# Editing a minibinder against a Burkholderiales acylphosphatase

Target acylphosphatase: MNPGDKNEAIECRLVRLRGRVQGVGYRDACLHHARAKGITGWVRNRADGSVEAMLQGSRRELDAMCNWLRDGVPGAWVDALELTQVPPPFDRLDRFERLPSL

Starting binder: MIDFKEAREGIRKLRKEVRENWDENLIGKFLFEFGEMFKNLLGKKLFREFTYEFSKKIDPGQSFEQRFEDLFDEAERFINELEAKQ

Modelled complex:
């Protein structure tokens, strides 16, 4: 199968993760994982104790990333993952970054 | 079926890697590598159980170096308990 033969639409998702997700290396793990998978976007802490992330990639990549975000980080515990699809048009991001806390 | 020998070897190898190559910029890499290794050995259900139990034991006042030692100690304890139930 040739990747260039498929028209994979790039999706954009805004996720909010609640639970024991700050101060446990969650953003560090998210950054590493996203970059290893070619997912672009950002991750940041929020003042309410949640972690917020914007994720851009194919549907398959983002489904896998969100599944991993729920239970893939040792020492973190996710009580809730809130997901919003961001409809096109959206600005395409070319890397994955850690943003300042809000 | 869990390969307990492989699990213990995986834990020892990663503990050595973290100790010998400690770098705060590698925290995410180390967490990812442990998570993928331990999940592959335990399967999703047991890995989720381990993660839940460990998340309750984190002392946010400790350095990440000590947190990694605690992670590896808890992983060994979890493996020992699983084998004892066999």
């Amino acid at each position: 199968m040739n990747p260039g033969d498929k028209n994979e639409a790039i999706e954009c998702r805004l996720v909010r993760l609640r639970g024991r997700v700050q101060g446990v290396g969650y953003r560090d793990a998210c950054l590493h994982h996203a970059r290893a998978k070619g997912i672009t976007g950002w991750v940041r802490n929020r003042a309410d104790g949640s972690v917020e992330a914007m994720l851009q990639g194919s549907r398959r990549e983002l489904d896998a990333m969100c599944n991993w975000l729920r239970d893939g980080v040792p020492g973190a515990w996710v009580d809730a993952l809130e997901l919003t699809q961001v409809p096109p048009p959206f600005d395409r991001l070319d890397r994955f970054e850690r943003l300042p806390s809000l | 079926m869990i390969d307990f020998k492989e699990a213990r070897e995986g834990i020892r190898k990663l503990r050595k890697e973290v100790r010998e190559n400690w770098d705060e910029n590698l925290i995410g890499k180390f967490l990812f590598e442990f998570g993928e290794m331990f999940k592959n050995l335990l399967g999703k259900k047991l890995f989720r159980e381990f993660t839940y139990e460990f998340s309750k034991k984190i002392d946010p006042g400790q350095s990440f170096e000590q947190r990694f030692e605690d992670l590896f100690d808890e992983a060994e304890r979890f493996i020992n308990e699983l084998e004892a139930k066999q």

The structures and the changes in binding described here are computational predictions, none of them confirmed by measurement.

## 1. Ile27Met

Ile27, in the binder's second helix, rests against the target's Asp28. What happens when Ile27Met swaps its branched side chain for a more flexible one?

The edit is computed to be unfavorable, so the starting design remains the parent. Methionine still touches Asp28, and the contacts alone do not explain the loss.

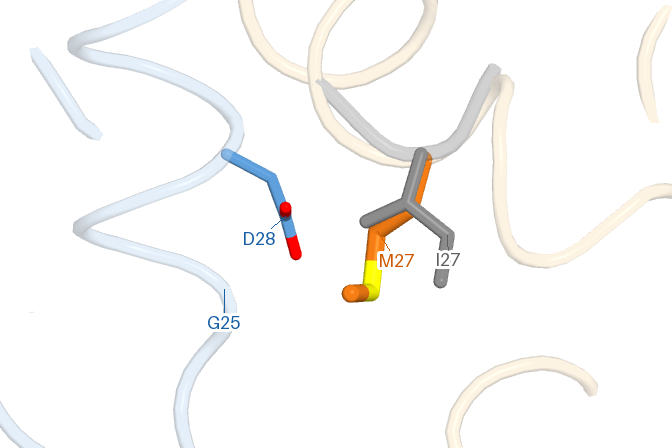
Ile27Met near target Gly25 and Asp28, with the old side chain gray, the new one orange and target residues blue. Throughout, dashed lines are the polar contacts of just the one model drawn; some don't hold up in repeat predictions, and the text doesn't count them.

## 2. Phe47Ile

The binder's Phe47, in helix 3, lies against target Gly72. Can a smaller hydrophobic residue do the same job?

Phe47Ile brings a large predicted loss and is dropped. Isoleucine makes no lasting contact with the target. Glycine leaves its backbone exposed, and a broad ring probably reaches that surface more easily.

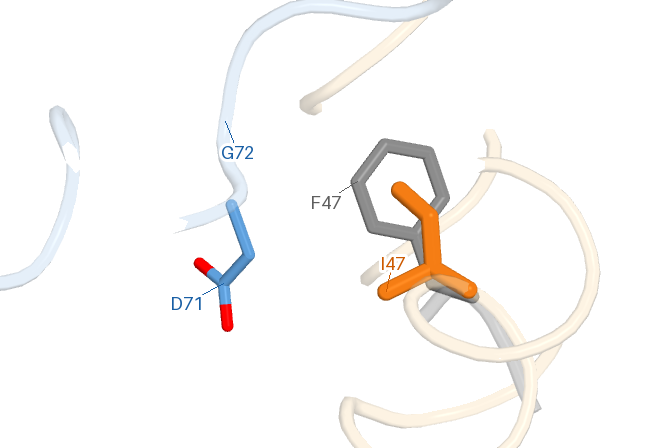
Phe47Ile beside target Asp71 and Gly72.

## 3. Leu31Ala/Phe47Gln

Leu31, in the binder's helix 2, covers target Gly25 and Ala29, while Phe47 meets target Gly72. How does the design respond to shortening the first and making the second polar?

The pair is computed to be strongly unfavorable and is discarded. No reliable bound arrangement emerges. Both edits remove hydrophobic surface, so either could be responsible.

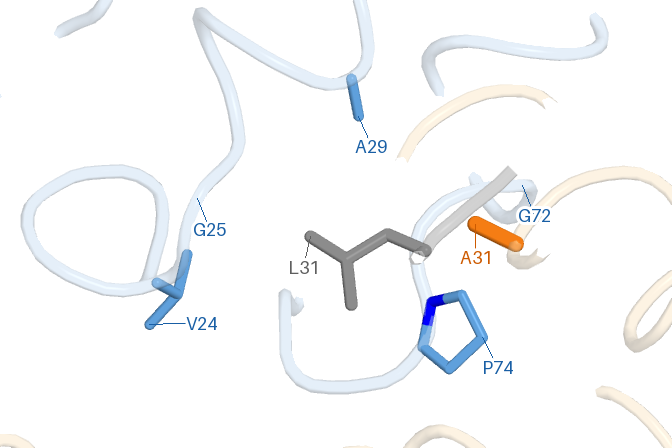
Leu31Ala with target Val24, Gly25, Ala29, Gly72 and Pro74.

## 4. Ile27Arg/Phe47Glu

Binder residues Ile27 and Phe47 touch target Asp28 and Gly72, respectively. What does placing a charge at each position do?

The result is a large predicted loss, and the parent stays. Arginine could in principle pair with aspartate, but the complex cannot be modelled with confidence. Burying glutamate in place of a ring may be costly, though the two effects cannot be separated.

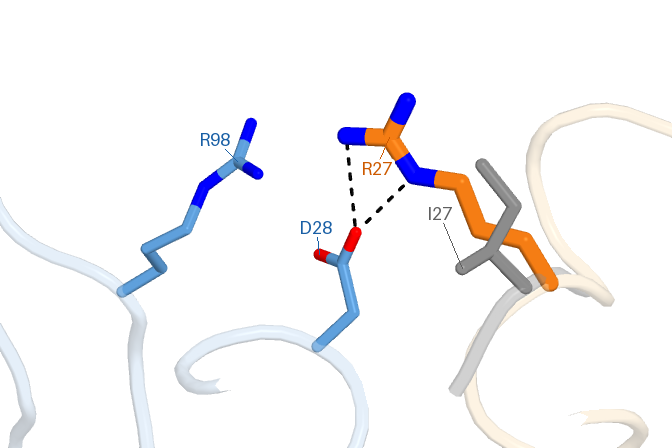
Ile27Arg near target Asp28 and Arg98.

## 5. Ile27Met/Ser55Asp

Ile27 contacts target Asp28, and Ser55, in the binder's helix 3, hydrogen-bonds to target Arg20 and touches Gly75. How does an aspartate facing that arginine fare alongside the methionine edit?

This design is computed to be highly unfavorable and is set aside. Its placement on the target is uncertain. Ile27Met alone costs less, suggesting that aspartate adds to the damage, perhaps because the site suits a small neutral group.

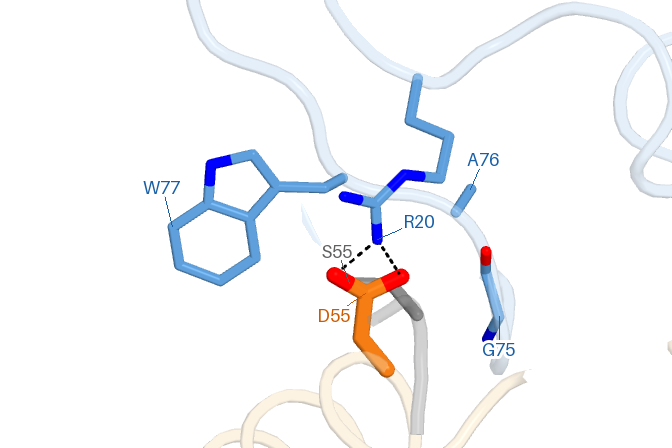
Ser55Asp with target Arg20, Gly75, Ala76 and Trp77.

## 6. Thr51Asn

Thr51, in the binder's helix 3, only grazes target Asp71 and the stretch from Val73 to Trp77. What changes with an amide here?

Thr51Asn is computed to be favorable, and this design becomes the parent. Asn51 hydrogen-bonds to the backbone of target Asp71 and Gly75 and rests on Pro74. Binder Leu31 also reaches Pro74, while Ser55 loses its contact with Gly75. The amide, which both donates and accepts hydrogen bonds, probably satisfies backbone groups beyond threonine's reach.

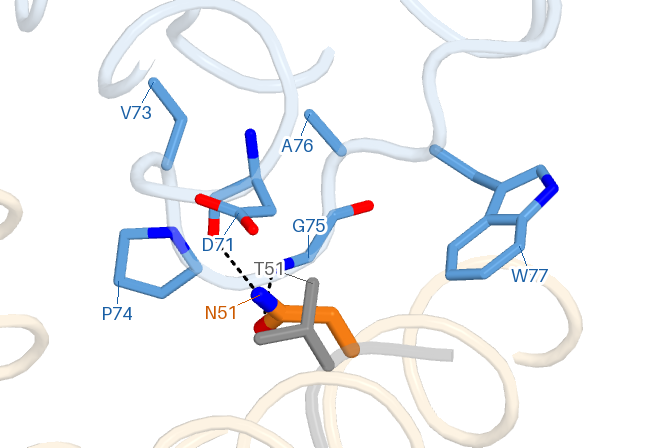
Thr51Asn with target Asp71, Val73, Pro74, Gly75, Ala76 and Trp77.

## 7. Lys56Glu/Ile58Val

The binder's Lys56 brushes target Arg20, and Ile58, in the following loop, sits on target Val24 and Gly75. What comes of reversing the charge and trimming the loop residue?

The pair is computed to be neutral, so the parent is kept. Glu56 hardly engages Arg20, which may be why its charge brings no evident benefit. Val58 retains only Gly75, while binder Pro60 picks up target Gly23 and Phe32 contacts target Trp68.

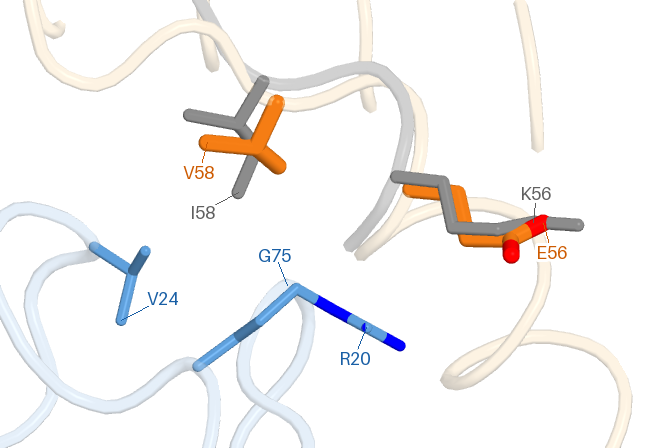
Lys56Glu/Ile58Val near target Arg20, Val24 and Gly75.

## 8. Arg77Lys

Arg77, in the binder's helix 4, has no persistent target contact. Does it matter which basic residue sits here?

Arg77Lys yields no clear predicted change and is not retained. Lysine also stays off the target and preserves the charge. Binder Phe32 again contacts target Trp68, without apparent benefit.

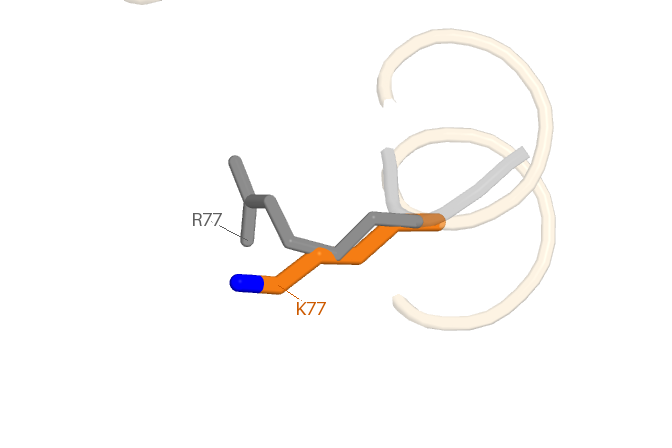
Arg77Lys, with no target residue close enough to draw.

## 9. Asn51Ile/Arg67Thr

Binder Asn51 bonds to the backbone of target Asp71 and Gly75, and Arg67, in helix 4, bonds to that of target Gly23. How do two branched replacements compare?

They give a predicted loss, leaving the parent in place. Ile51 leans on target Trp77, and Thr67 has no stable contact. The missing hydrogen bonds are the likely cause, although each edit's share is unknown.

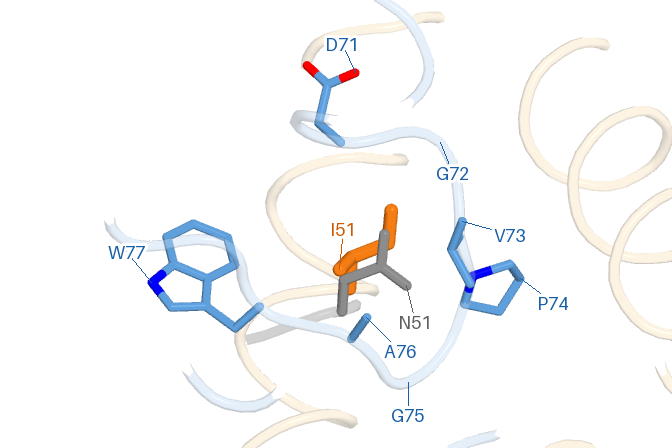
Asn51Ile beside the target stretch from Asp71 to Trp77.

## 10. Phe50Trp/Phe64His

Phe50, in the binder's helix 3, makes no consistent target contact, whereas Phe64, in helix 4, lies on target Val24 and Gly25. What follows from enlarging one ring and making the other polar?

The outcome is a predicted gain, and both edits enter the parent. Trp50 reaches target Pro74, while His64 only skims target Gly25 and Asp28. Binder Asn51 trades its bond to Asp71 for bonds to the Val73 and Ala76 backbone, and Phe32 touches target Trp68. Aromatic rings pack well against proline, making tryptophan a plausible contributor, but this pair cannot assign the credit.

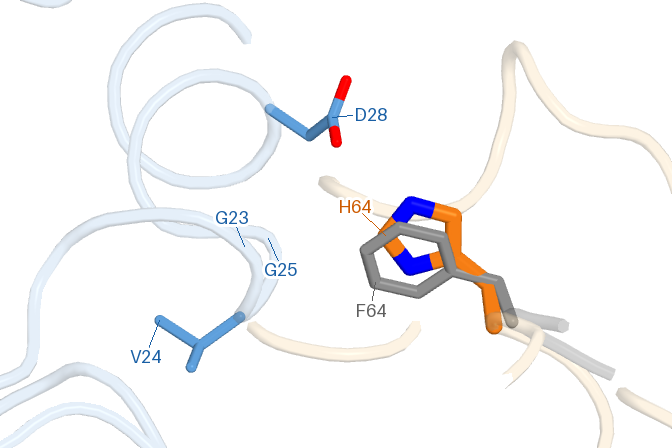
Phe64His with target Gly23, Val24, Gly25 and Asp28.

## 11. Gly28Asn/Arg48His

The binder's Gly28 lightly touches target Asp28, Ala29 and His32. Its Arg48 forms a salt bridge with target Asp71 and lies against Trp77. What is the effect of changing both?

A large predicted loss follows, and neither edit is kept. Asn28 bonds to the backbone of target Asp28 and Ala29 and touches His32, and binder Phe54 gains target Pro74. However, binder Ile27, Lys29 and Leu31 lose target Asp28, His32 and Gly25, respectively. His48 keeps Trp77 but not the salt bridge. The added side chain may wedge helix 2 away, and the lost charge pair may also count.

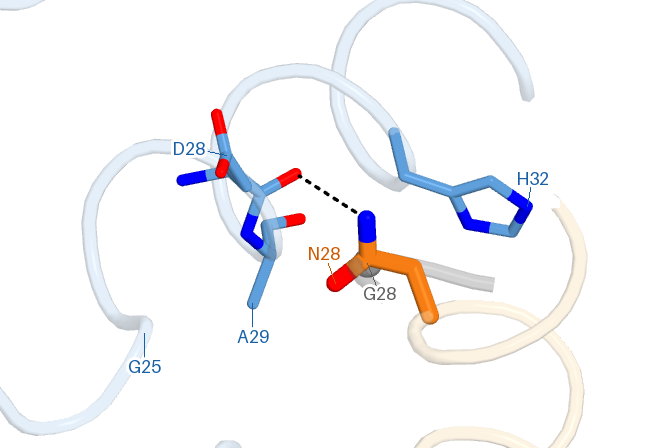
Gly28Asn facing target Gly25, Asp28, Ala29 and His32.

## 12. Ile58Val

Binder Ile58 touches target Val24 and Gly75. What does removing one carbon do on its own?

The edit is computed to be roughly neutral, and the parent stands. Valine holds both contacts and binder Pro60 meets target Gly23, so either branched residue seems adequate.

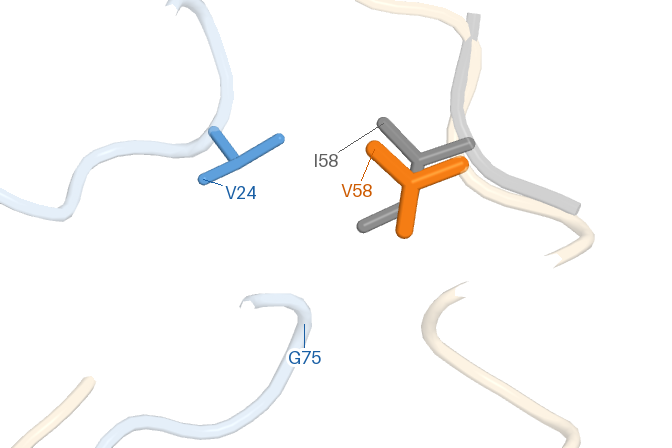
Ile58Val next to target Val24 and Gly75.

## 13. Asn40Ser

Asn40, in the binder's helix 2, does not regularly touch the target. Does a smaller polar residue make a difference?

Predicted binding is essentially unchanged, and Asn40 stays. Serine makes no lasting contact either, consistent with a position outside the interface.

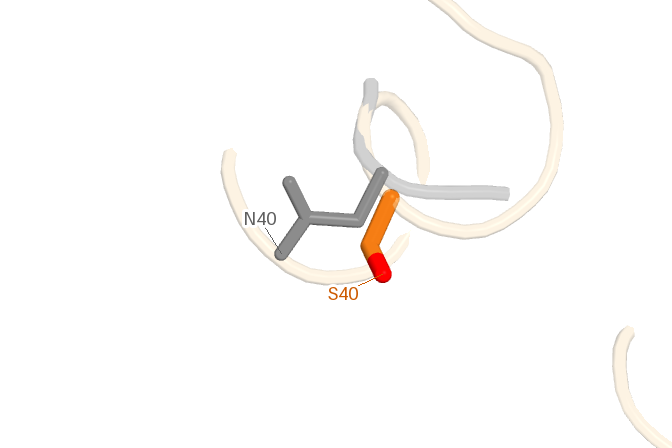
Asn40Ser, with no target residue within drawing range.

## 14. Leu31Phe

Binder Leu31 now spans target Gly25, Ala29 and Pro74. How does an aromatic ring fit there?

Leu31Phe is computed to be unfavorable and is left behind. The ring keeps Gly25 and Pro74 but misses Ala29, and neighboring binder Phe32 loses target Trp68. Leucine's shape probably fits this space more closely.

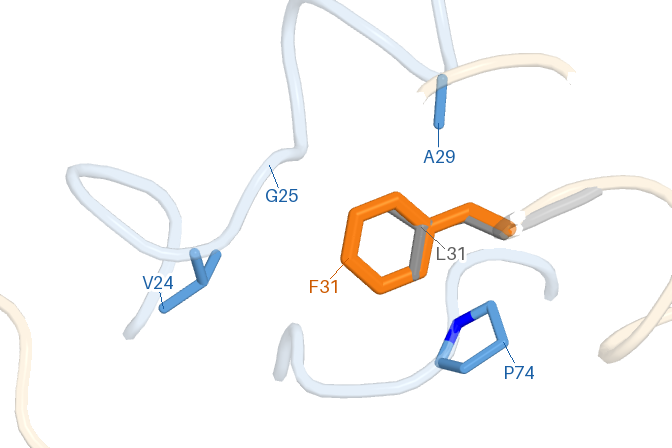
Leu31Phe among target Val24, Gly25, Ala29 and Pro74.

## 15. Leu14Met/His64Phe

Leu14, in the binder's helix 1, makes no regular target contact, and His64 skims target Gly25 and Asp28. What happens with methionine at 14 and the original ring at 64?

There is no clear predicted gain or loss, so the parent continues. Met14 stays off the target, and Phe64 regains target Val24 and Gly25. Position 64 appears to accept either ring, which points toward Trp50 as the source of design 10's gain without fully isolating it.

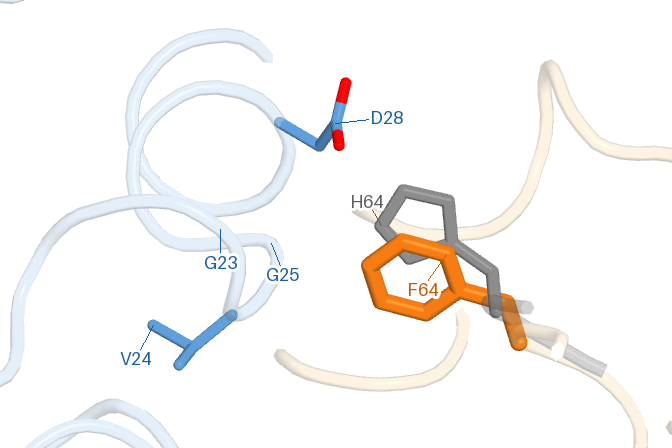
His64Phe with target Gly23, Val24, Gly25 and Asp28.

## 16. Asn25Ser/Ile58Val

Asn25, in the binder's helix 2, lacks a stable target contact, while Ile58 meets target Val24 and Gly75. What does shrinking both do?

The design is computed to be about level with the parent and is not adopted. Ser25 remains uninvolved, Val58 keeps both contacts, and binder Pro60 again touches target Gly23, as with Ile58Val alone.

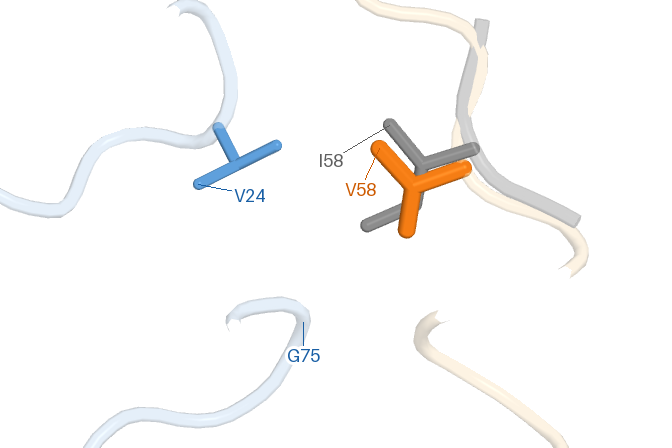
Ile58Val beside target Val24 and Gly75.

## What this target wants

The best design is design 10, which carries Phe50Trp/Thr51Asn/Phe64His. It shows a large predicted gain over the start, with a confidently modelled interface.

Its sequence is: MIDFKEAREGIRKLRKEVRENWDENLIGKFLFEFGEMFKNLLGKKLFREWNYEFSKKIDPGQSHEQRFEDLFDEAERFINELEAKQ

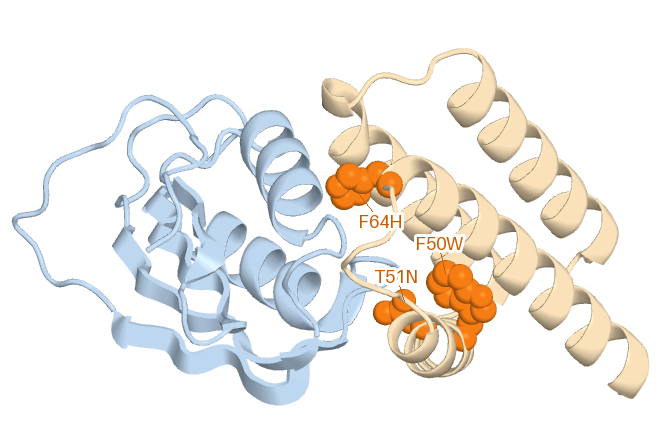
The final complex, with the target pale blue, the binder pale orange and the side chains that differ from the start as orange spheres.

The predictions favor a binder that bonds to the exposed backbone of the target's Val73 to Ala76 loop and surrounds it with hydrophobic side chains. Binder Asn51 supplies the hydrogen bonds, Leu31, Phe34 and Trp50 cover target Pro74, and Phe54 and Ile58 cover Gly75.

Around that center, they favor keeping binder Arg48 paired with target Asp71, a small neutral Ser55 at target Arg20, and Arg67 at the target's Gly23 backbone, although edits to these three come only in pairs. Binder Tyr52 on target Trp77, Lys29 on His32, and Phe32 on His32, His33 and Trp68 complete the interface but go untested.

At binder position 27, isoleucine is preferred to methionine, and at 31, leucine to phenylalanine. Every design replacing Phe47 suffers a large predicted loss, even though that ring has no steady target contact in the final model. Positions 58 and 64 tolerate the alternatives tried, and conservative edits away from the target offer little. The predictions caution against removing backbone hydrogen bonds and, less certainly, against adding bulk at binder Gly28 or charge at 27, 47 or 55.